# Shaping a nanobody interface on a HicB antitoxin

The target is a HicB family antitoxin from a type II toxin-antitoxin system of Alphaproteobacteria.

Target sequence: MACNERQALMSYIALIDGAPGGYGVSFPDLPGCVAMGDTLDEATKGAIESLREWVEETEAMGREIPAPRPVDQIVQDDEVREALSEGAILHSVVLIRNMGRKVKANMTLDSGVLAALDATADRLGTNRSSLVERMAQDHLAEYA

Starting nanobody: EVQLVESGGGLVQAGGSLRLSCVASGINADTRYMAWYRQPPGNERDWVATIIFRIKDYADSVKGRFTVSRDNAKNTLYLQMNSLEPEDTATYYCWDLRRKIWGQGTLVTVSS

Predicted complex (target, then binder):
Amino acid sequence: MACNERQALMSYIALIDGAPGGYGVSFPDLPGCVAMGDTLDEATKGAIESLREWVEETEAMGREIPAPRPVDQIVQDDEVREALSEGAILHSVVLIRNMGRKVKANMTLDSGVLAALDATADRLGTNRSSLVERMAQDHLAEYA
Amino acid sequence: EVQLVESGGGLVQAGGSLRLSCVASGINADTRYMAWYRQPPGNERDWVATIIFRIKDYADSVKGRFTVSRDNAKNTLYLQMNSLEPEDTATYYCWDLRRKIWGQGTLVTVSS
């Protein structure tokens, strides 16, 4: 059976800093893994992509992926403490491994919830499936 | 349109220090999302340091010895390299993370 399901629920702490005109993201546990965006939402979405790509590239090079540290340990790093003192924030980003294939999933949802999902997807110029995937990527760390 | 020019490389004795500069030019030059890489002779480019706004991050091999910084008024990125070792010999490049452009590189040679 799939041995990667454990890893799909791993979360890494990111540092986010921003000023008018943009946001940047760095991962203390993942040297050189960064993302950016014009808005916080764009930067967070970019961080999900960058985390996945960093992990894939590191594994392709035959290197082990650093285990995520808890926040209590991360805030002890000198660079992290400096960034936080200057206004950076912490954000948890879930590592979800792409398997390279879409599969169908059937769900039964409250009709009002489903209508709200579809209305939101339409407003954002996307579709139900893509919105659900983005919501999962953005929020699964909250349920870890 | 945007160009990056590194400078400050040269020959230095082991244990010495060197400060590299990367000047960004062009109408839309922006040094808020920058990194330093280095390419040792005969090897691939290796990541050295990143500076994104006020967040700084370093490769383990240079942590504690190298410091990245920025002067916004001059659109200039700096890499202060202290306690240099022969293994630090490389061509150093700055990298614009947003625009995905490289500078031309500046050679650093550390002799024993």
């Amino acid at each position: 059976m799939a041995c990667n399901e454990r890893q799909a629920l791993m979360s890494y702490i990111a540092l986010i800093d921003g000023a008018p005109g943009g946001y940047g993201v760095s991962f203390p546990d993942l040297p050189g893994c960064v993302a950016m965006g014009d808005t916080l939402d764009e930067a967070t979405k970019g961080a999900i992509e960058s985390l996945r790509e960093w992990v894939e590239e590191t594994e392709a090079m035959g290197r082990e992926i650093p285990a995520p540290r808890p926040v209590d340990q991360i805030v002890q790093d000198d660079e992290v403490r400096e960034a936080l003192s200057e206004g950076a924030i912490l954000h948890s980003v879930v590592l979800i491994r792409n398997m390279g294939r879409k599969v169908k999933a059937n769900m039964t949802l409250d009709s009002g919830v489903l209508a709200a999902l579809d209305a939101t997807a339409d407003r954002l110029g996307t579709n139900r499936s893509s919105l659900v995937e983005r919501m999962a990527q953005d929020h699964l760390a909250e349920y870890a | 349109e945007v160009q990056l020019v590194e400078s400050g490389g040269g020959l230095v004795q082991a244990g010495g220090s060197l400060r590299l500069s990367c000047v960004a030019s062009g109408i839309n030059a922006d040094t808020r999302y920058m990194a330093w890489y280095r390419q040792p002779p005969g090897n691939e480019r290796d990541w050295v340091a990143t500076i994104i706004f006020r967040i700084k991050d370093y490769a383990d091999s240079v942590k504690g010895r190298f410091t990245v910084s920025r002067d916004n008024a001059k659109n200039t990125l700096y890499l202060q390299m202290n306690s240099l070792e022969p293994e630090d010999t490389a061509t150093y490049y700055c990298w614009d993370l947003r625009r995905k452009i490289w500078g031309q590189g500046t050679l650093v040679t550390v002799s024993s």

The site spans target strands within L15 to G37, their adjoining loops, and a helix carrying E79, A83 and E86. Numbering runs sequentially along each chain rather than following an antibody scheme, and residues belong to the nanobody unless labelled as the target's. All structures and binding changes here are computed, with none measured in the laboratory. Each variant is compared with the parent sequence, the best design up to that point, which stays in place unless a replacement is stated.

## CDR2 and CDR3 across the site

T50I changes a CDR2 threonine that only grazes target V34. The edit is predicted to impair binding. Isoleucine does pack against target V34, but F53 loses target G24, suggesting that added bulk here disturbs neighbouring contacts.

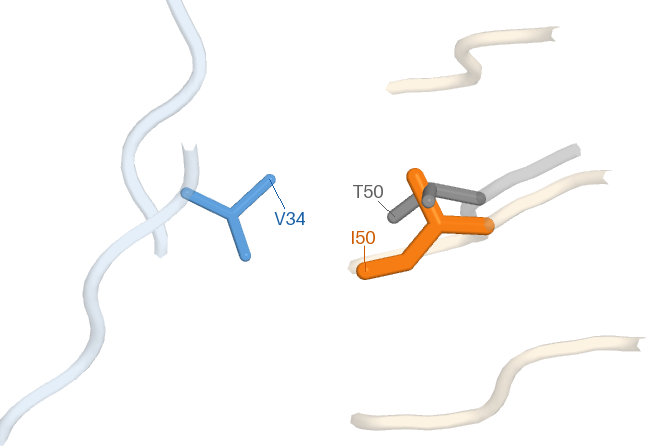
T50I beside target V34, with the old side chain gray, the new one orange and target residues blue. Only one of the repeated predictions is pictured each time, with dashes for its possible hydrogen bonds; a bond that most other predictions lack is treated as absent in the text.

Y58G removes a CDR2 ring that rests on target E79. Predicted binding is about the same. Glycine makes no lasting contact, so the tyrosine probably contributes little.

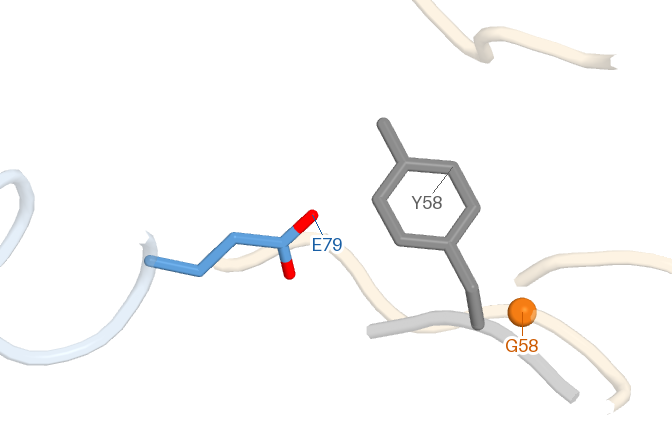
Y58G with target E79.

In CDR3, L97I reshapes a side chain lying against target M36. This is predicted to impair binding. The model cannot place the nanobody reliably, so contacts offer no explanation.

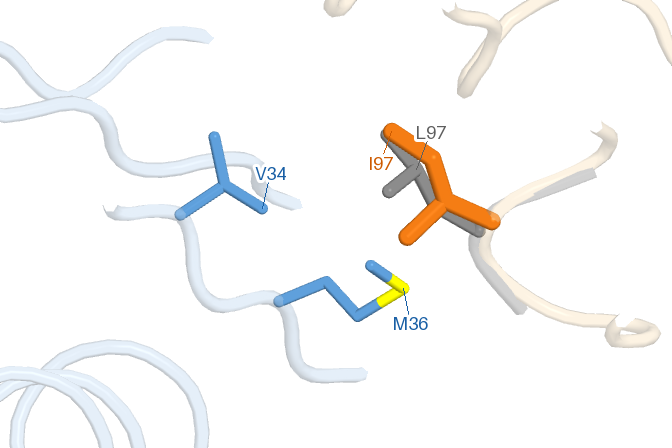
L97I with target V34 and M36.

I52Y puts an aromatic ring where CDR2 meets target G24 and V34. The prediction is a severe impairment of binding, with no dependable complex. A glycine lets a partner approach the strand closely, and tyrosine may be too large for that fit.

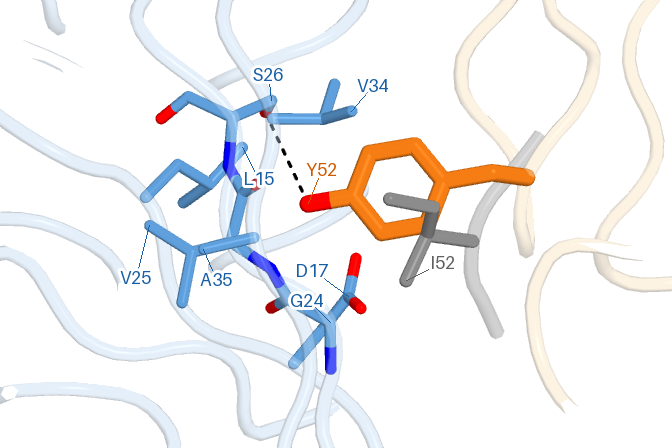
I52Y among target residues including G24, S26 and V34.

R98S shortens another CDR3 residue that leans on target M36. Binding is predicted to suffer. Serine hardly reaches the methionine, which suggests that arginine's long chain provides useful packing.

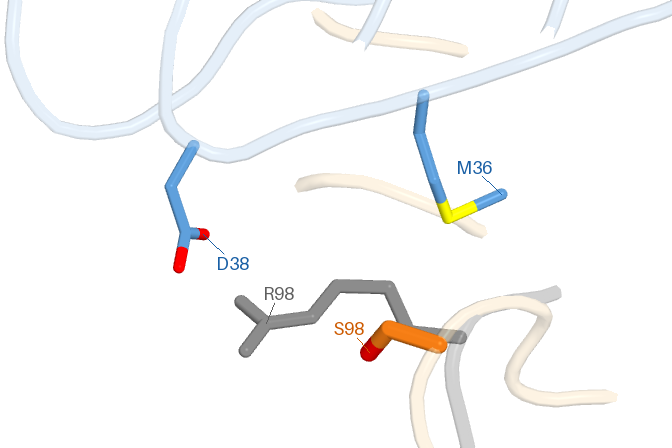
R98S with target M36 and D38.

Y58I+R98V places branched hydrophobic side chains at the contacts with target E79 and M36. Together they are predicted to impair binding greatly. No reliable arrangement emerges, and the effect cannot be assigned to either edit.

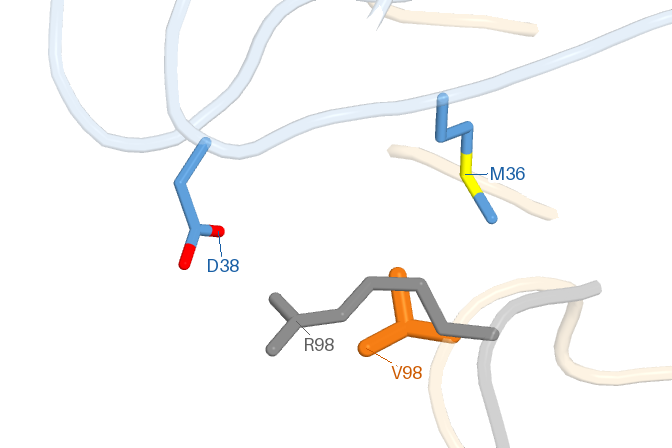
R98V with target M36 and D38.

## The glycine-rich strand and its surroundings

Y33H alters a CDR1 tyrosine that hydrogen bonds to the backbone of target Y23 and packs against target Y23 and M36. The edit is predicted to impair binding, and the nanobody's placement becomes uncertain. A smaller, more polar ring may cover this surface less well.

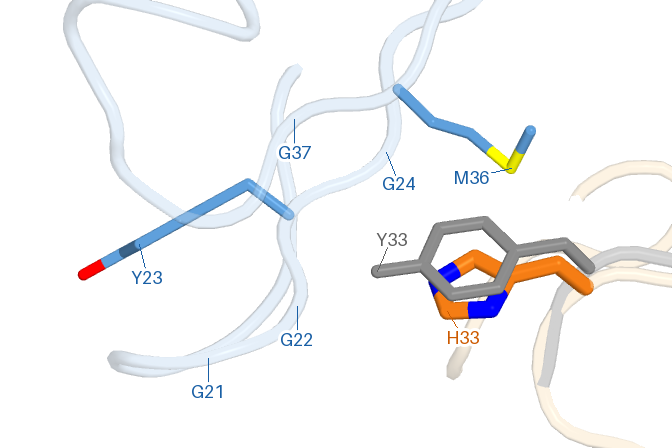
Y33H near target G22, Y23, G24 and M36.

F53Y+K56Y changes two CDR2 residues: F53 lies across target D17, G18 and G22 to G24, while K56 brushes target E79. Predicted binding scarcely moves. Y53 keeps only target D17 and G18, Y56 has no persistent partner, and R54 loses its backbone hydrogen bond to target D17. However, Y33 shifts from target Y23 to G22, and R98 hydrogen bonds to the backbone of target G21, so gains may offset losses.

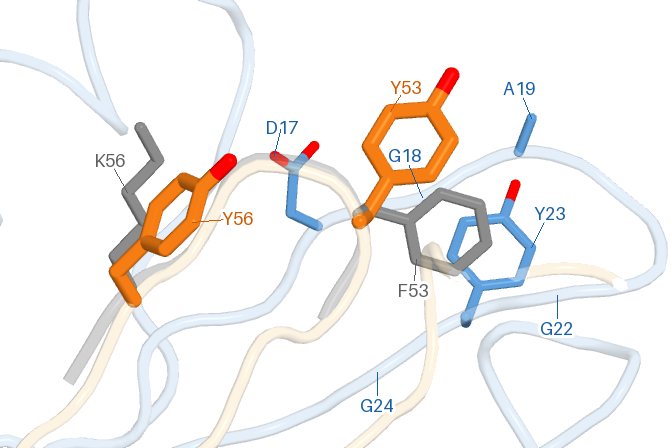
F53Y+K56Y, shown with target residues including D17, G18 and Y23.

Y33F+R54D removes the hydroxyl from the tyrosine at target Y23 and reverses a CDR2 charge. R54 forms a salt bridge and a backbone hydrogen bond with target D17, and also packs on target E86 and bonds to its backbone. The pair leaves predicted binding essentially unchanged. F33 covers target G22 to G24 and M36, F53 withdraws from the first of these patches, and R98 bonds to the backbone of target G21. D54 retains the backbone bond to target D17 despite sitting near like charges. Neither the hydroxyl nor the salt bridge appears essential, although the edits could compensate for each other.

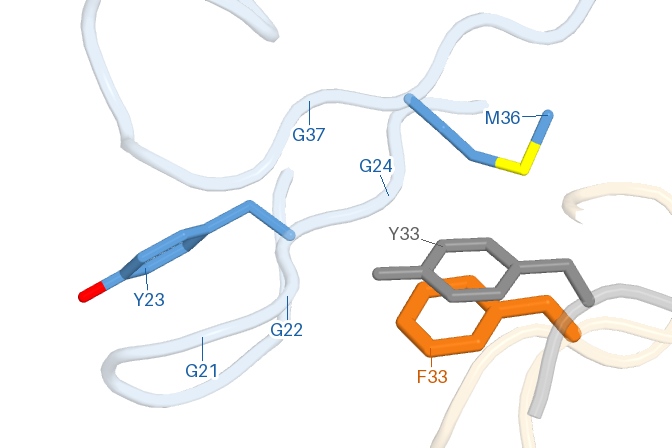
Y33F near target G22, Y23, G24 and M36.

## The helix and the neighbouring strands

Y58N+L97P replaces the tyrosine on target E79 and the leucine on target M36. The combination is predicted to impair binding. N58 gains a hydrogen bond to target E79, but P97 makes no stable contact, Y33 loses target Y23 and F53 loses target D17. Proline may distort CDR3, though its effect is not isolated.

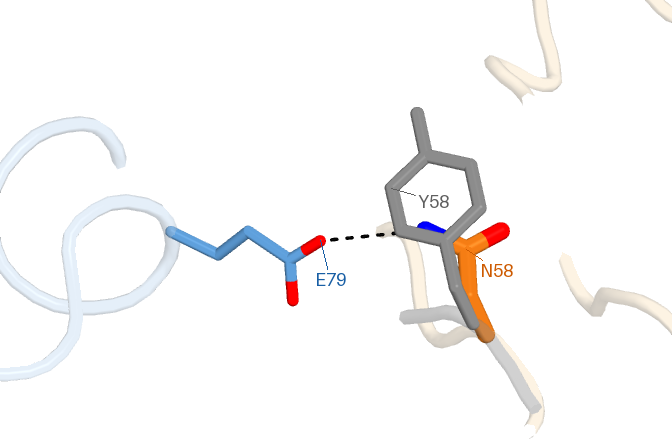
Y58N with target E79.

Y58H exchanges the ring resting on target E79 for an imidazole. This edit is predicted to improve binding, and the variant becomes the parent sequence. Histidine both packs against the glutamate and hydrogen bonds to it, a combination that plausibly outweighs the new proximity of D57 to the same negative charge.

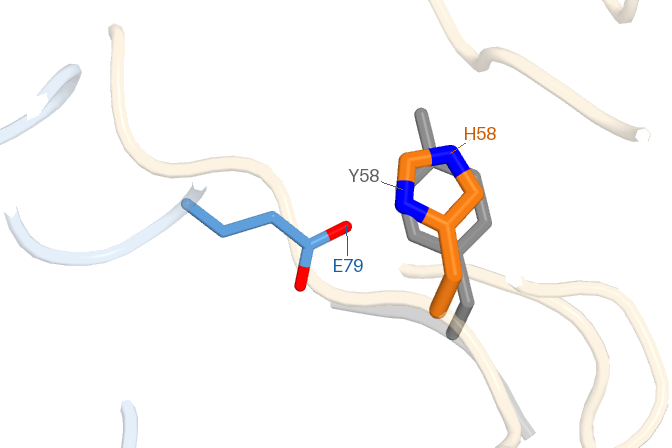
Y58H with target E79.

I55S puts a small polar residue where CDR2 packs against target L15, I16 and D17. A large impairment of binding is predicted, and the model finds no trustworthy placement. The isoleucine probably serves as a hydrophobic anchor that serine cannot replace.

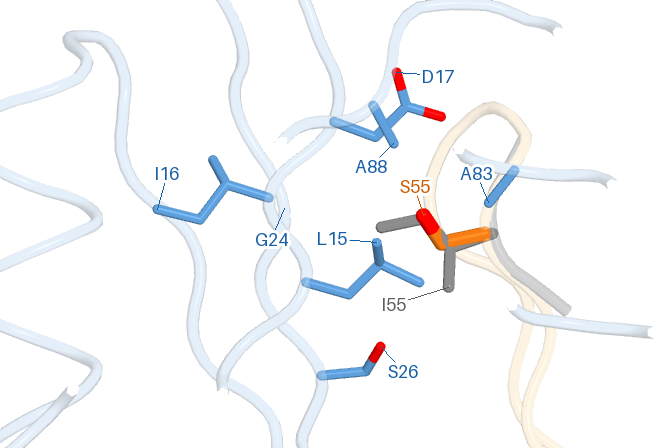
I55S among target residues including L15, I16, D17 and A83.

F53M substitutes a flexible chain for the ring spanning target D17, G18 and G22 to G24. Binding is predicted to improve, and the edit joins the parent sequence. Methionine keeps all of these neighbours except target G24, while R32 in CDR1 gains a hydrogen bond to the backbone of target G21 and I55 reaches target S26. Flexibility may help the surrounding residues settle against the strands.

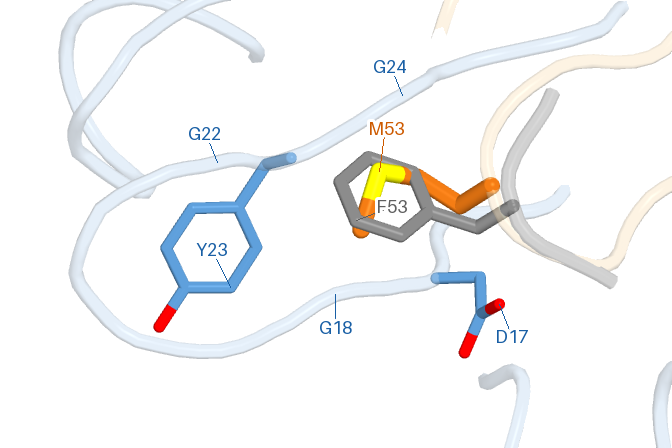
F53M with target D17, G18, G22, Y23 and G24.

I52V+D57S trims the side chain on target G24 and V34 and removes the CDR2 negative charge near target E79. The pair is predicted to improve binding, and both edits are carried forward. Valine keeps the same partners, and S57 lightly touches target S26 and E79. I55 gains target A83, although M53 loses target G18. Relief of repulsion, a closer fit or both could be responsible.

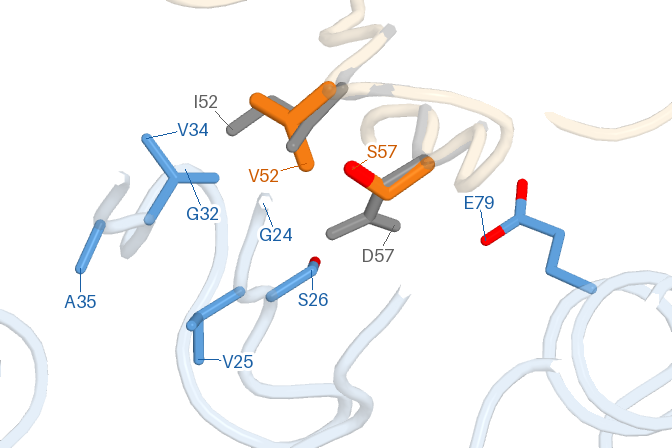
I52V+D57S near target G24, S26, V34 and E79.

## The rim of the CDR2 contact

L97I now enters a parent sequence in which the CDR3 leucine rests on target V34. Predicted binding holds roughly steady. Isoleucine contacts both target V34 and M36. The same edit was unfavourable in the starting design, so its effect seems to depend on how the rest of the interface sits.

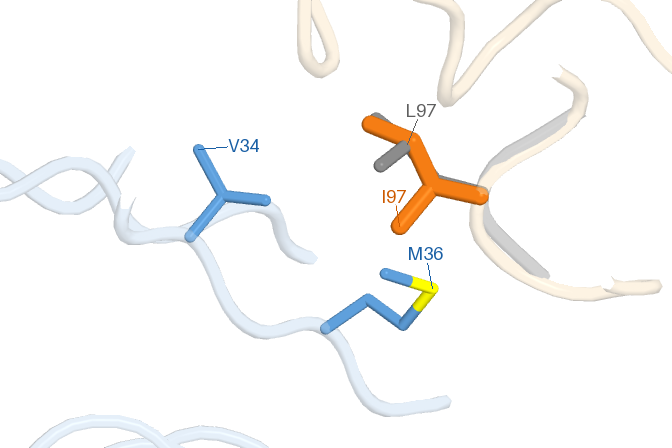
L97I with target V34 and M36.

Y33G+R54F removes the ring on target Y23 and M36 along with the arginine that engages target D17 and E86. The variant is predicted to impair binding. G33 only skims target M36, F54 retains just the backbone bond to target D17, and I55 loses target I16 and S26. A new salt bridge from framework D46 to target R63 apparently cannot make up for these losses, whose separate costs are unknown.

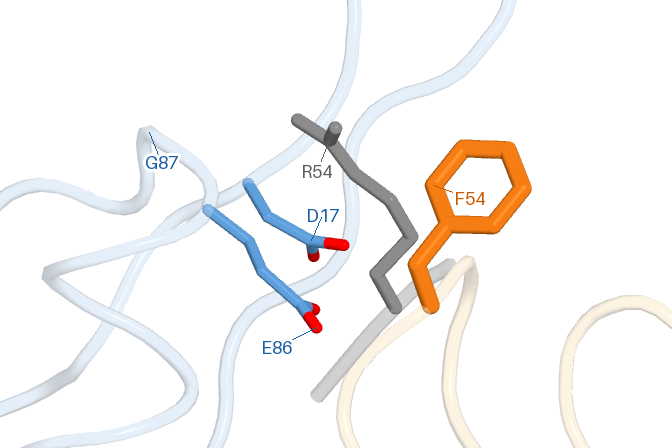
R54F with target D17, E86 and G87.

M53Y returns a ring to the position touching target D17, G22 and Y23. There is no clear change in predicted binding. Tyrosine packs on target D17 and G18, L97 regains target M36, and R54 loses its backbone bond to target D17. Position 53 thus seems to tolerate rings, even though methionine was favoured over phenylalanine.

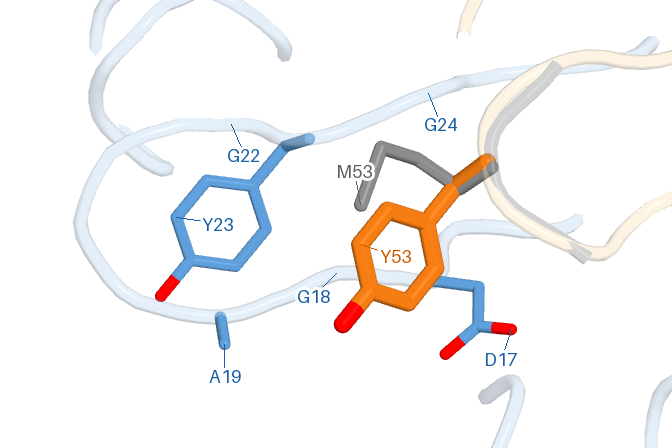
M53Y near target D17, G18, G22 and Y23.

R54K changes the positive residue that bridges target D17 and E86. The edit is predicted to be about neutral for binding. Lysine preserves the salt bridge, the packing and the backbone bond to target D17. It loses the hydrogen bond to the backbone of target E86, which therefore looks dispensable.

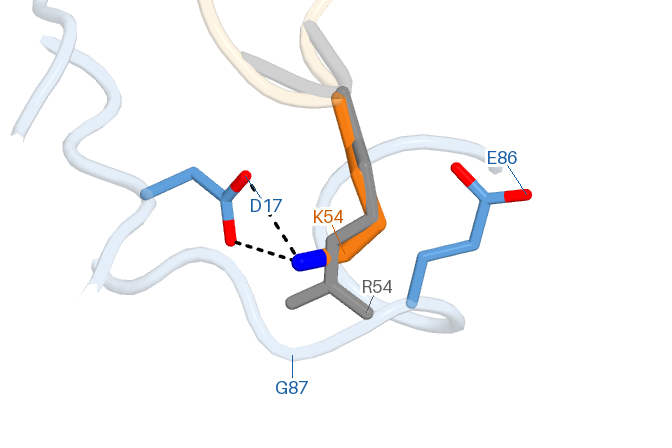
R54K with target D17, E86 and G87.

## What the target favours

The best design carries I52V+F53M+D57S+Y58H, all in CDR2. It is predicted to bind far better than the starting nanobody, and its interface is modelled with confidence.

Final sequence: EVQLVESGGGLVQAGGSLRLSCVASGINADTRYMAWYRQPPGNERDWVATIVMRIKSHADSVKGRFTVSRDNAKNTLYLQMNSLEPEDTATYYCWDLRRKIWGQGTLVTVSS

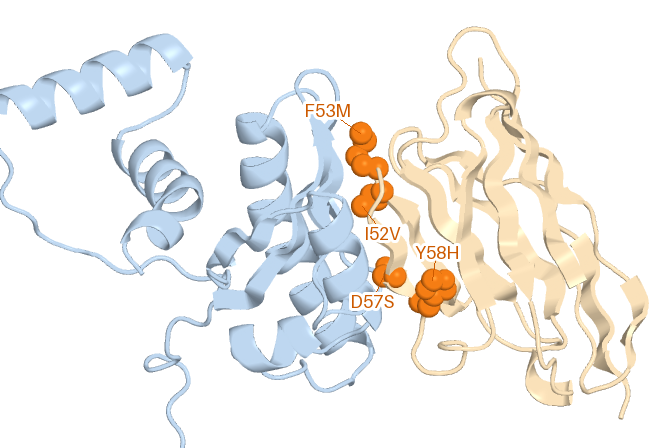
The whole final complex, with the target pale blue, the nanobody pale orange and side chains that differ from the start as orange spheres.

The predictions favour closely fitted hydrophobic packing from CDR2 onto the target's strands. Position 55 calls for a nonpolar anchor such as isoleucine against target L15, I16 and A83. Position 52 suits compact valine or isoleucine over target G24 and V34, with small threonine alongside at 50. Methionine is the choice at 53, though tyrosine performs similarly.

Facing target E79, the predictions favour histidine at 58, which can both pack and hydrogen bond, and possibly an uncharged residue at 57. Arginine or lysine at 54 complements target D17, but the backbone bond there persists even with other side chains, and positive charge is not shown to be essential.

Around target M36, the preferred features are a tyrosine or perhaps phenylalanine ring at 33, leucine at 97 (or isoleucine, depending on context), and long arginine at 98, which also forms a salt bridge with target D38 in the final model. Framework W47 rests on target P31 and G32, but its contribution is untested.

The edits to avoid, on these predictions, add bulk at 50 or 52, or put smaller polar residues at 33, 55 or 98. A new contact alone is a poor guide, because it can come at the expense of others nearby.